# Shaping a minibinder to a halobacterial acetyltransferase

The target, a GNAT-family acetyltransferase sequence from Halobacteria: MVETSKSVSDERNNVELDLRPARYDDALAVRSLLDAAVLAVDGVEDRIRAGDVLVATADDRIVGVVVLDSRADLTRIVGIAVRRRRRASGIGTALVEAASQRGTLTAEFNERVRPFYESLGFKIEPADDPDRCRGVLGRT

The starting binder, 65 residues long: DEDDVISYNPDSLEQLKKAIKKIQKELDASKGNKKKYKYTKKKLIRYLKAFLKDYIRKKLKKLKQ

The two are predicted to dock like this:
């Protein structure tokens, strides 16, 4: 049986990790997590209504969020914020993998987080700022 | 209380500067709401710290070249 929502176990927590679109009543938790990550994301409620916010939950608590800008043929990662409870990298990986089901992903990021995107198979291109990279993941 | 939260696409210095200006305006507008003011002040401090950390890192990197 294949479920419509994705579950990923965090091997360090022994806690079930569940992936789903954010709902309207998640808005405060989503904004709080983005603010804690120092991510200036506008229009969180509108993005939730558009289905462009995915959350990762553990024990029914939001522990990660990815905000997208979905288009017909491209989806841009606007922001990823993850709680670093035990091994935060597993939560980020799960969020990006869920987002990739929308199609080709793009992201712009600081070069110091480049290994995260490379580990997920993004093709990396230089951006105009030497401290920044552009990544593309698609076509599976 | 202070959770470690990380971003896998942190904002650039330019994006942080724009956000700080906007948060400052939000702080000024929240003076009639003690809870919103307290939250917005914490947010502003967090953004200022992130900006300074990244700014200093860039300056030090240039000096080591």
């Amino acid at each position: 049986m294949v479920e419509t929502s994705k579950s990923v176990s965090d091997e360090r927590n022994n806690v079930e990790l569940d992936l789903r679109p954010a709902r309207y009543d998640d808005a405060l938790a989503v904004r709080s997590l983005l603010d804690a990550a120092v991510l200036a994301v506008d229009g969180v409620e509108d993005r939730i209504r558009a289905g462009d916010v995915l959350v990762a939950t553990a024990d029914d608590r939001i522990v990660g969020v990815v905000v997208l800008d979905s288009r017909a043929d491209l989806t841009r990662i606007v922001g990823i914020a993850v709680r670093r409870r035990r091994r935060a990298s597993g939560i980020g990986t799960a969020l990006v993998e869920a987002a990739s089901q929308r199609g080709t992903l793009t992201a712009e990021f600081n070069e110091r987080v480049r290994p995260f995107y490379e580990s997920l198979g993004f093709k990396i291109e230089p951006a105009d700022d030497p401290d920044r990279c552009r990544g593309v993941l698609g076509r599976t | 209380d202070e959770d470690d939260v990380i971003s896998y696409n942190p904002d650039s210095l330019e994006q942080l500067k724009k956000a700080i200006k906007k948060i400052q305006k939000e702080l000024d507008a929240s003076k009639g709401n003690k809870k919103k003011y307290k939250y917005t002040k914490k947010k502003l401090i967090r953004y200022l710290k992130a900006f300074l950390k990244d700014y200093i890192r860039k300056k030090l990197k240039k000096l080591k070249q």

The site centres on a target strand running from I77 to R83. Beside it lie a helix and loop spanning S32 to D42, the aromatic residues F116 and Y117, and a charged patch comprising E111, R112, D129, D131 and R132. The binder lays its first strand and the following loop along the target strand, while its second helix reaches D35, V38 and the charged patch.

All structures and effects described here are computed, and none has experimental confirmation. Each mutant is made from the running best and compared with it.

## 1. I6L and N9W

The I6L/N9W mutant looks, in prediction, like a long step backward. Binder L6 keeps the strand's backbone hydrogen bond to target V82. In the binder loop, N9 hydrogen-bonds to the backbone of target V78 and I80, whereas W9 only rests against I77, V78, G79, A107 and E108. Bulk probably cannot replace those bonds, though neither change is tested alone. Both are discarded.

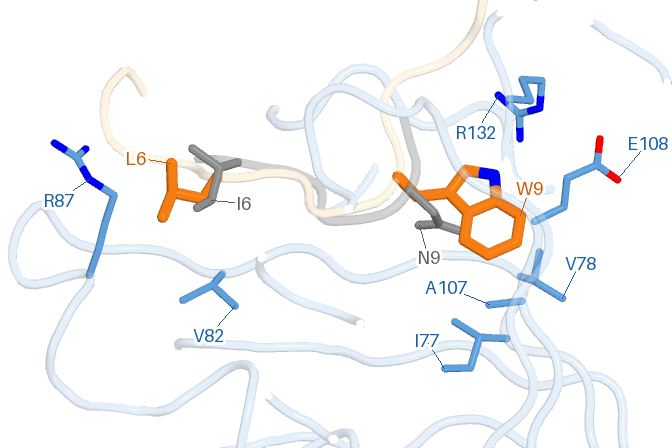
N9W and I6L near target I77, V78, V82 and E108, with old side chains gray, new ones orange and target residues blue. Each close-up shows one of several predicted models, with close polar atoms joined by dashes; the discussion ignores those that don't recur across predictions.

## 2. I6V, D54Y and R57L

Against the target, I6V with D54Y and R57L makes for an essentially unchanged binder in the model. Binder V6 keeps its backbone bond and adds contact with target R84. On the second helix, Y54 trades a salt bridge with target R112 for packing, L57 removes a positive charge near that arginine, and K61 loses its bridge to target D131. Gains and losses may cancel. The running best stands.

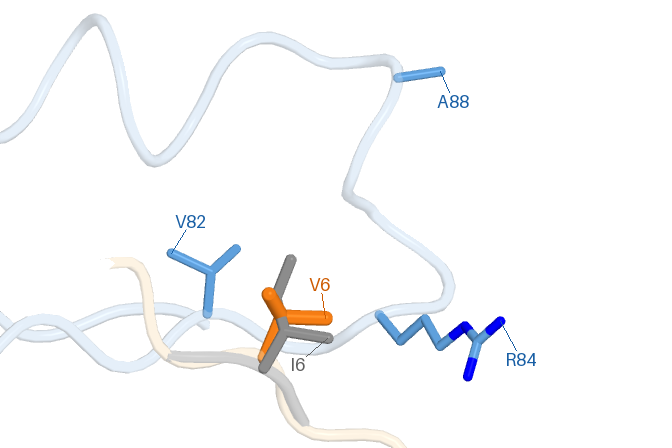
I6V beside target V82, R84 and A88.

## 3. D11Q

Introduced into the running best, D11Q produces a predicted gain in binding. Like the aspartate, this loop glutamine touches target L39 and hydrogen-bonds to the backbone of A40, but it also packs against A40. Binder I6 and Y47 gain contact with target R84 and A40, respectively. A longer, neutral side chain seems to suit this nonpolar stretch, and Q11 is carried forward.

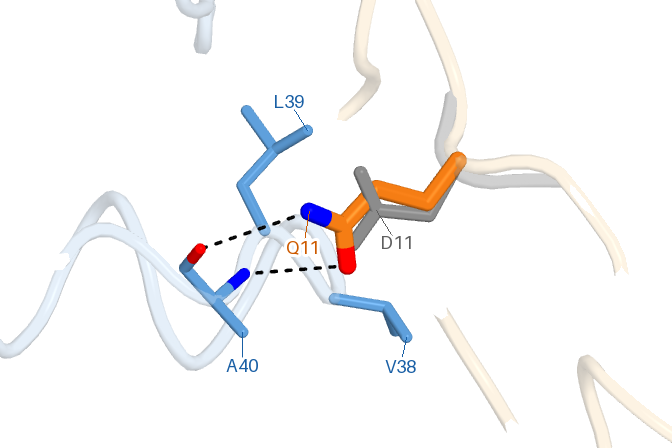
D11Q beside target V38, L39 and A40.

## 4. Y8L and S12P

Y8L with S12P is evaluated next, and the computed call is favorable. Binder L8 gives up tyrosine's contact with target G92 but still nestles against I80, V82 and F116. P12 meets target R132 as serine did, and may stiffen the binder loop. Binder P10 now reaches target N110, while S7 loses its bond to the I80 backbone. Both changes are kept, their separate shares unresolved here.

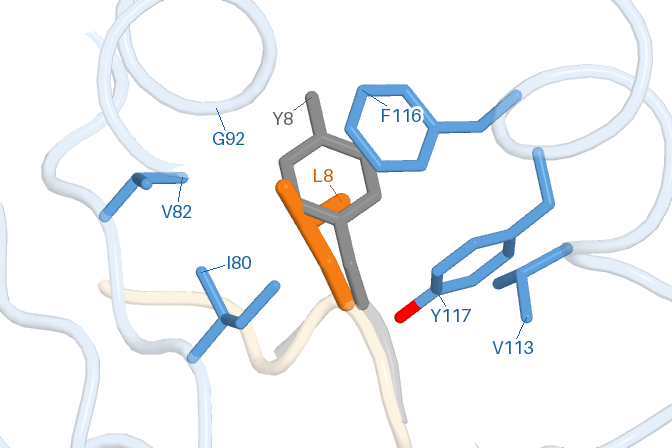
Y8L among target I80, V82, G92, F116 and Y117.

## 5. L8W

In the L8W variant, the modelled interaction with the target is weakened. Tryptophan retains the backbone bonds and touches target I80 and F116, but exchanges V82 for V113, and binder P10 leaves target N110. The broad ring probably fits this hydrophobic pocket less well than leucine, which stays.

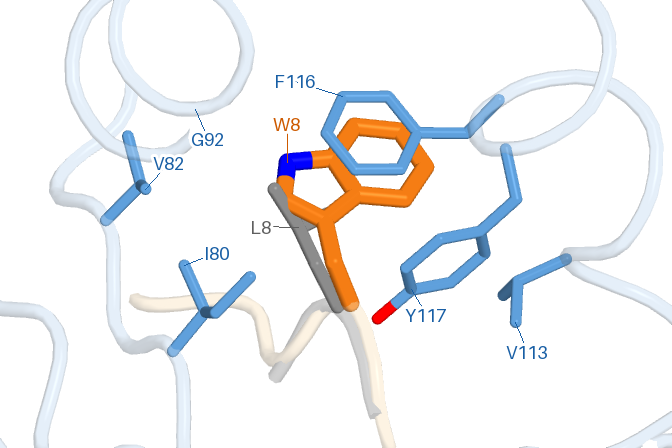
L8W among target I80, V82, V113 and F116.

## 6. L8V, N9L and R46L

If this binder carries L8V, N9L and R46L, it is expected to bind far less strongly. Binder V8 loses target V82 and the backbone bond to I80. L9, having no polar group on its side chain, merely touches target I77. On the second helix, L46 forfeits arginine's bond to the target D35 backbone and only grazes A36 and V38. Any of these losses could matter, and no change is kept.

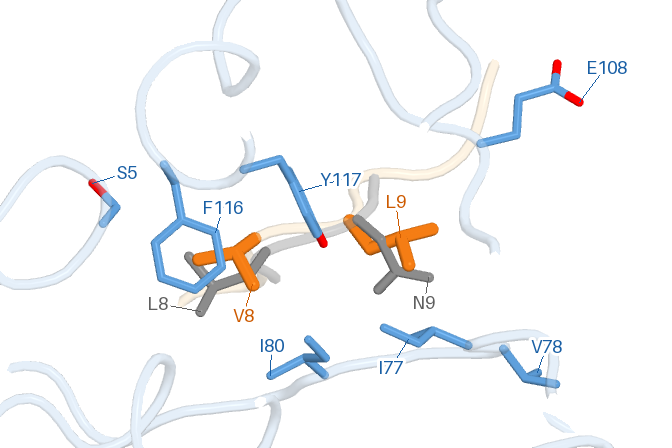
N9L and L8V near target I77, V78, I80 and F116.

## 7. N9Q, R46E and K58N

The N9Q/R46E/K58N mutant looks like a step backward in the model. Binder Q9 still has an amide, but bonds to the backbone of target I77, G79 and E108 instead of V78 and I80, presumably because it is longer. E46 loses its hold on target D35 and A36, and N58 drops the salt bridge to target D129. The cost cannot be assigned to one change, and all are set aside.

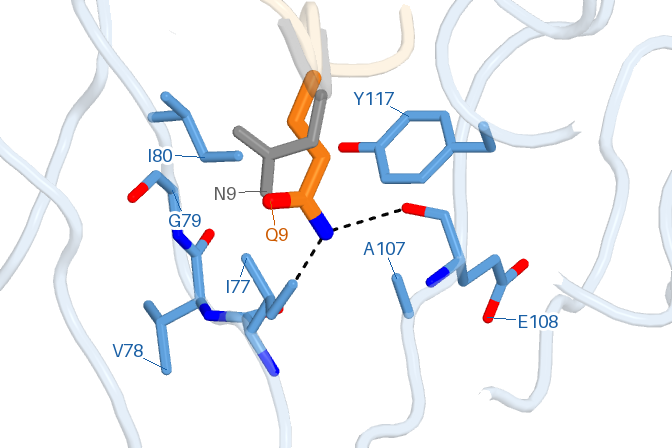
N9Q beside target I77, V78, G79, I80 and E108.

## 8. L8Y

Against the target, L8Y makes for a worse predicted binder. Tyrosine keeps leucine's partners and adds target G92 and Y117, yet binder P10 loses its contact with target N110 and its backbone bond to R132. The ring may nudge the loop out of place. This single reversal shows that the model prefers leucine when P12 is present, so L8 remains.

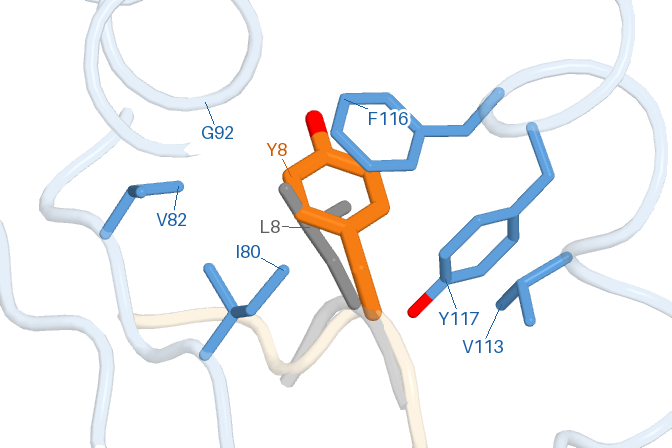
L8Y among target I80, V82, G92, F116 and Y117.

## 9. D1W and L8N

Introduced into the running best, D1W and L8N produce a large predicted loss in binding. At the binder's tip, W1 leans on target R83, which aspartate scarcely reached. N8 keeps its backbone bonds but loses target V82 and places a polar amide against I80 and F116. That mismatch is the likelier cause, although it is not isolated. Neither change is adopted.

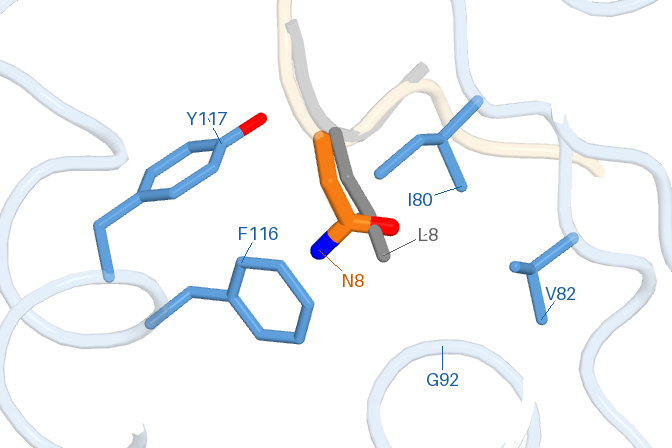
L8N among target I80, V82 and F116.

## 10. L8S and R46V

For L8S with R46V, the computed call on binding is strongly unfavorable. Binder S8 no longer reaches target V82, and V46 makes only glancing contact with target D35, A36 and V38. Shortening both side chains probably leaves separate parts of the interface underfilled. The running best is retained.

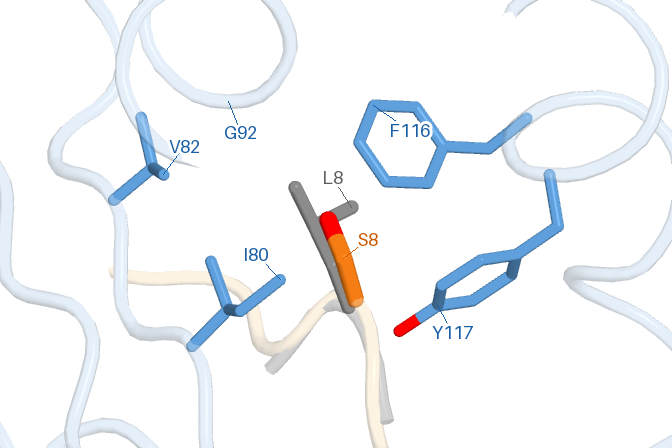
L8S among target I80, V82 and F116.

## 11. L8T, D54E and R57I

In the L8T/D54E/R57I variant, the predicted interaction is greatly weakened. Binder T8 packs only against target F116, and neighbouring N9 loses its bond to target V78. E54 keeps the salt bridge to target R112 but not the hydrogen bond to N110, while I57 has no lasting contact. Since mutant 2 tolerates other changes at 54 and 57, suspicion falls on threonine. Nothing is carried forward.

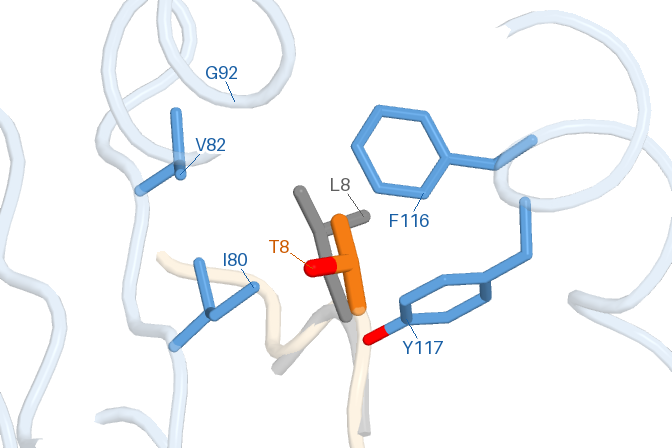
L8T among target I80, V82 and F116.

## 12. D4E, I6L and L8Y

If given D4E, I6L and L8Y, this binder is expected to bind less strongly. Binder E4 adds packing against target R84, while L6 loses its packing against V82 and R84; both keep their backbone bonds. With Y8, binder P10 again leaves target N110. L8Y is unfavorable alone and could account for the result. All three are dropped.

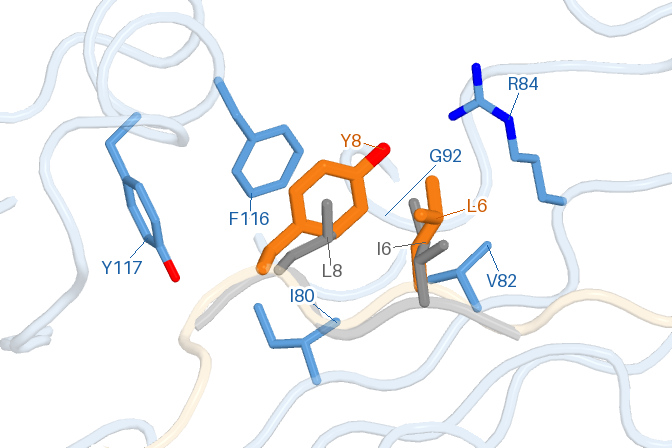
L8Y and I6L near target I80, V82, R84 and F116.

## 13. Q11E and Y47F

The Q11E/Y47F mutant looks like a wash in prediction. Binder E11 keeps the hydrogen bond to target A40 but loses the packing there. On the second helix, F47 lacks the hydroxyl that bonded to the backbone of target L39 and A40, and instead lies against V38 and L39. Nonpolar contact may compensate. Binder P10 also leaves target N110, so that loss need not be costly. The running best is unchanged.

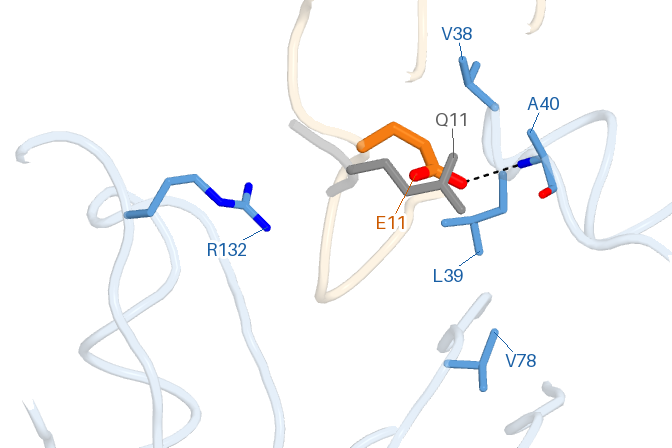
Q11E beside target V38, L39 and A40.

## 14. K43Y and R46M

Against the target, K43Y with R46M makes for a worse binder in the model. Binder Y43 still touches target D35 but cannot form lysine's salt bridge. M46 covers target A36 and V38 without arginine's bond to the D35 backbone. Binder Y47 replaces Y39 as a hydrogen-bond partner of D35. Removing positive charge around this aspartate plausibly explains the loss, and both changes are rejected.

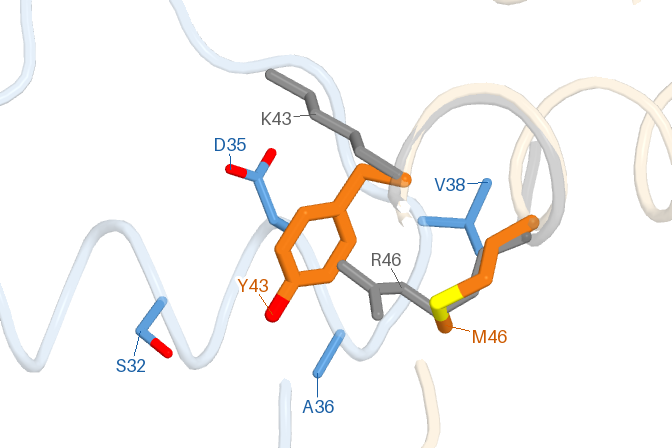
R46M and K43Y near target S32, D35, A36 and V38.

## 15. P12E

Introduced into the running best, P12E produces a large predicted loss in binding. Binder P12 rests against target R132, which might seem a natural partner for glutamate, but the mutant cannot be placed on the target with confidence. There are therefore no reliable new contacts to explain the result. Proline stays.

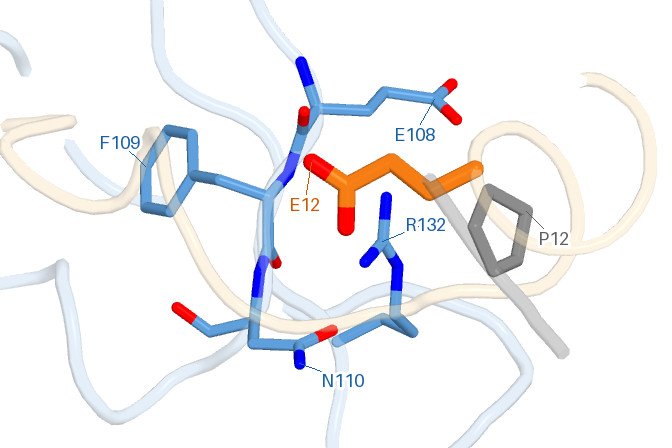
P12E laid onto the earlier design's pose, near target E108, F109, N110 and R132.

## 16. I6V, S7A and Q15K

For I6V, S7A and Q15K together, the computed call is favorable. Binder V6 sheds side-chain contacts but keeps its backbone bond to target V82. A7 adds target A37 to its contact with L39, a nonpolar setting that suits a methyl group. On the first helix, K15 packs against target A40, which glutamine only brushed. Binder E2 and N9 also gain packing, on target A36 and I80 respectively. No change is isolated, and all three are kept.

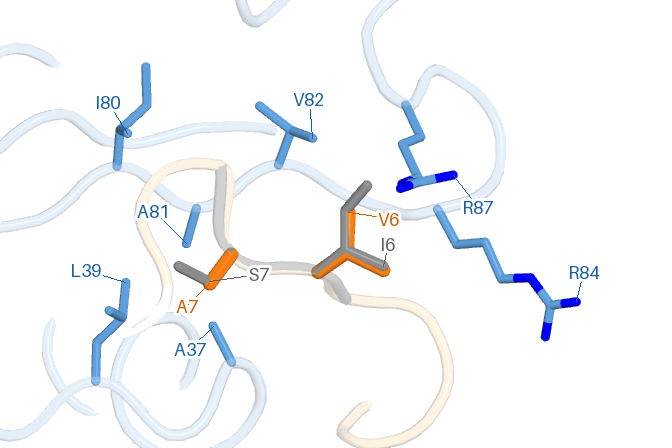
I6V and S7A near target A37, L39, V82 and R84.

## 17. Q11L and P12S

In the Q11L/P12S variant, the modelled interaction is weakened. Binder L11 touches target L39 but loses both the packing and the hydrogen bond at A40, and binder K15 loses A40 as well. S12 still meets target R132, though without proline's rigidity. Either the missing bond or a looser loop could be responsible, and neither change is kept.

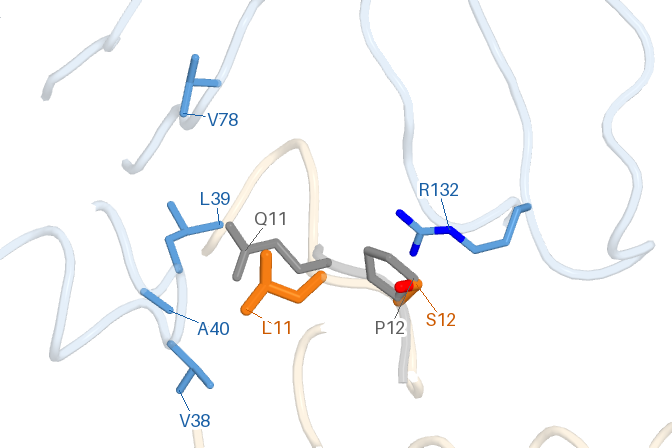
Q11L and P12S near target L39, A40 and R132.

## The final design

The best design overall is mutant 16: DEDDVVALNPQPLEKLKKAIKKIQKELDASKGNKKKYKYTKKKLIRYLKAFLKDYIRKKLKKLKQ

It carries I6V, S7A, Y8L, D11Q, S12P and Q15K. Its interface is confidently modelled, and its predicted binding is far better than that of the starting binder.

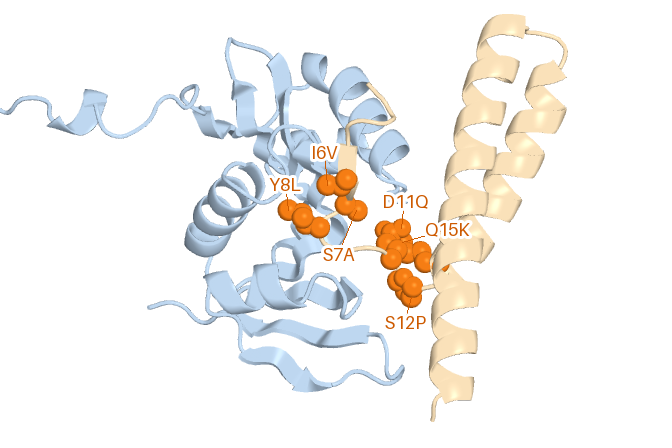
The final complex, with the target pale blue, the binder pale orange and side chains that differ from the start as orange spheres.

## What this target wants

The predictions favor a binder whose strand and loop make backbone hydrogen bonds to target R84, V82 and I80, with small nonpolar side chains such as valine and alanine at binder positions 6 and 7. At position 8 they favor leucine, set against target I80, V82 and F116. Tyrosine and tryptophan do worse there, and every mutant with a smaller or polar residue does far worse, though always alongside other changes.

In the rest of the binder loop, the models favor asparagine at 9 to bond with the target's backbone, glutamine at 11 to bond and pack with target A40, and proline at 12. Glutamate is best avoided at 12, although it is tolerated at 11 together with F47. Binder K15 adds contact with the same target loop.

On the second helix, the predictions favor keeping K43 and R46 near target D35, A36 and V38; every mutant replacing R46 fares worse, though none does so in isolation. Binder positions 47, 54 and 57 appear more forgiving. Throughout, side chains that fit the space and meet the target's backbone groups are favored over those that simply touch more residues.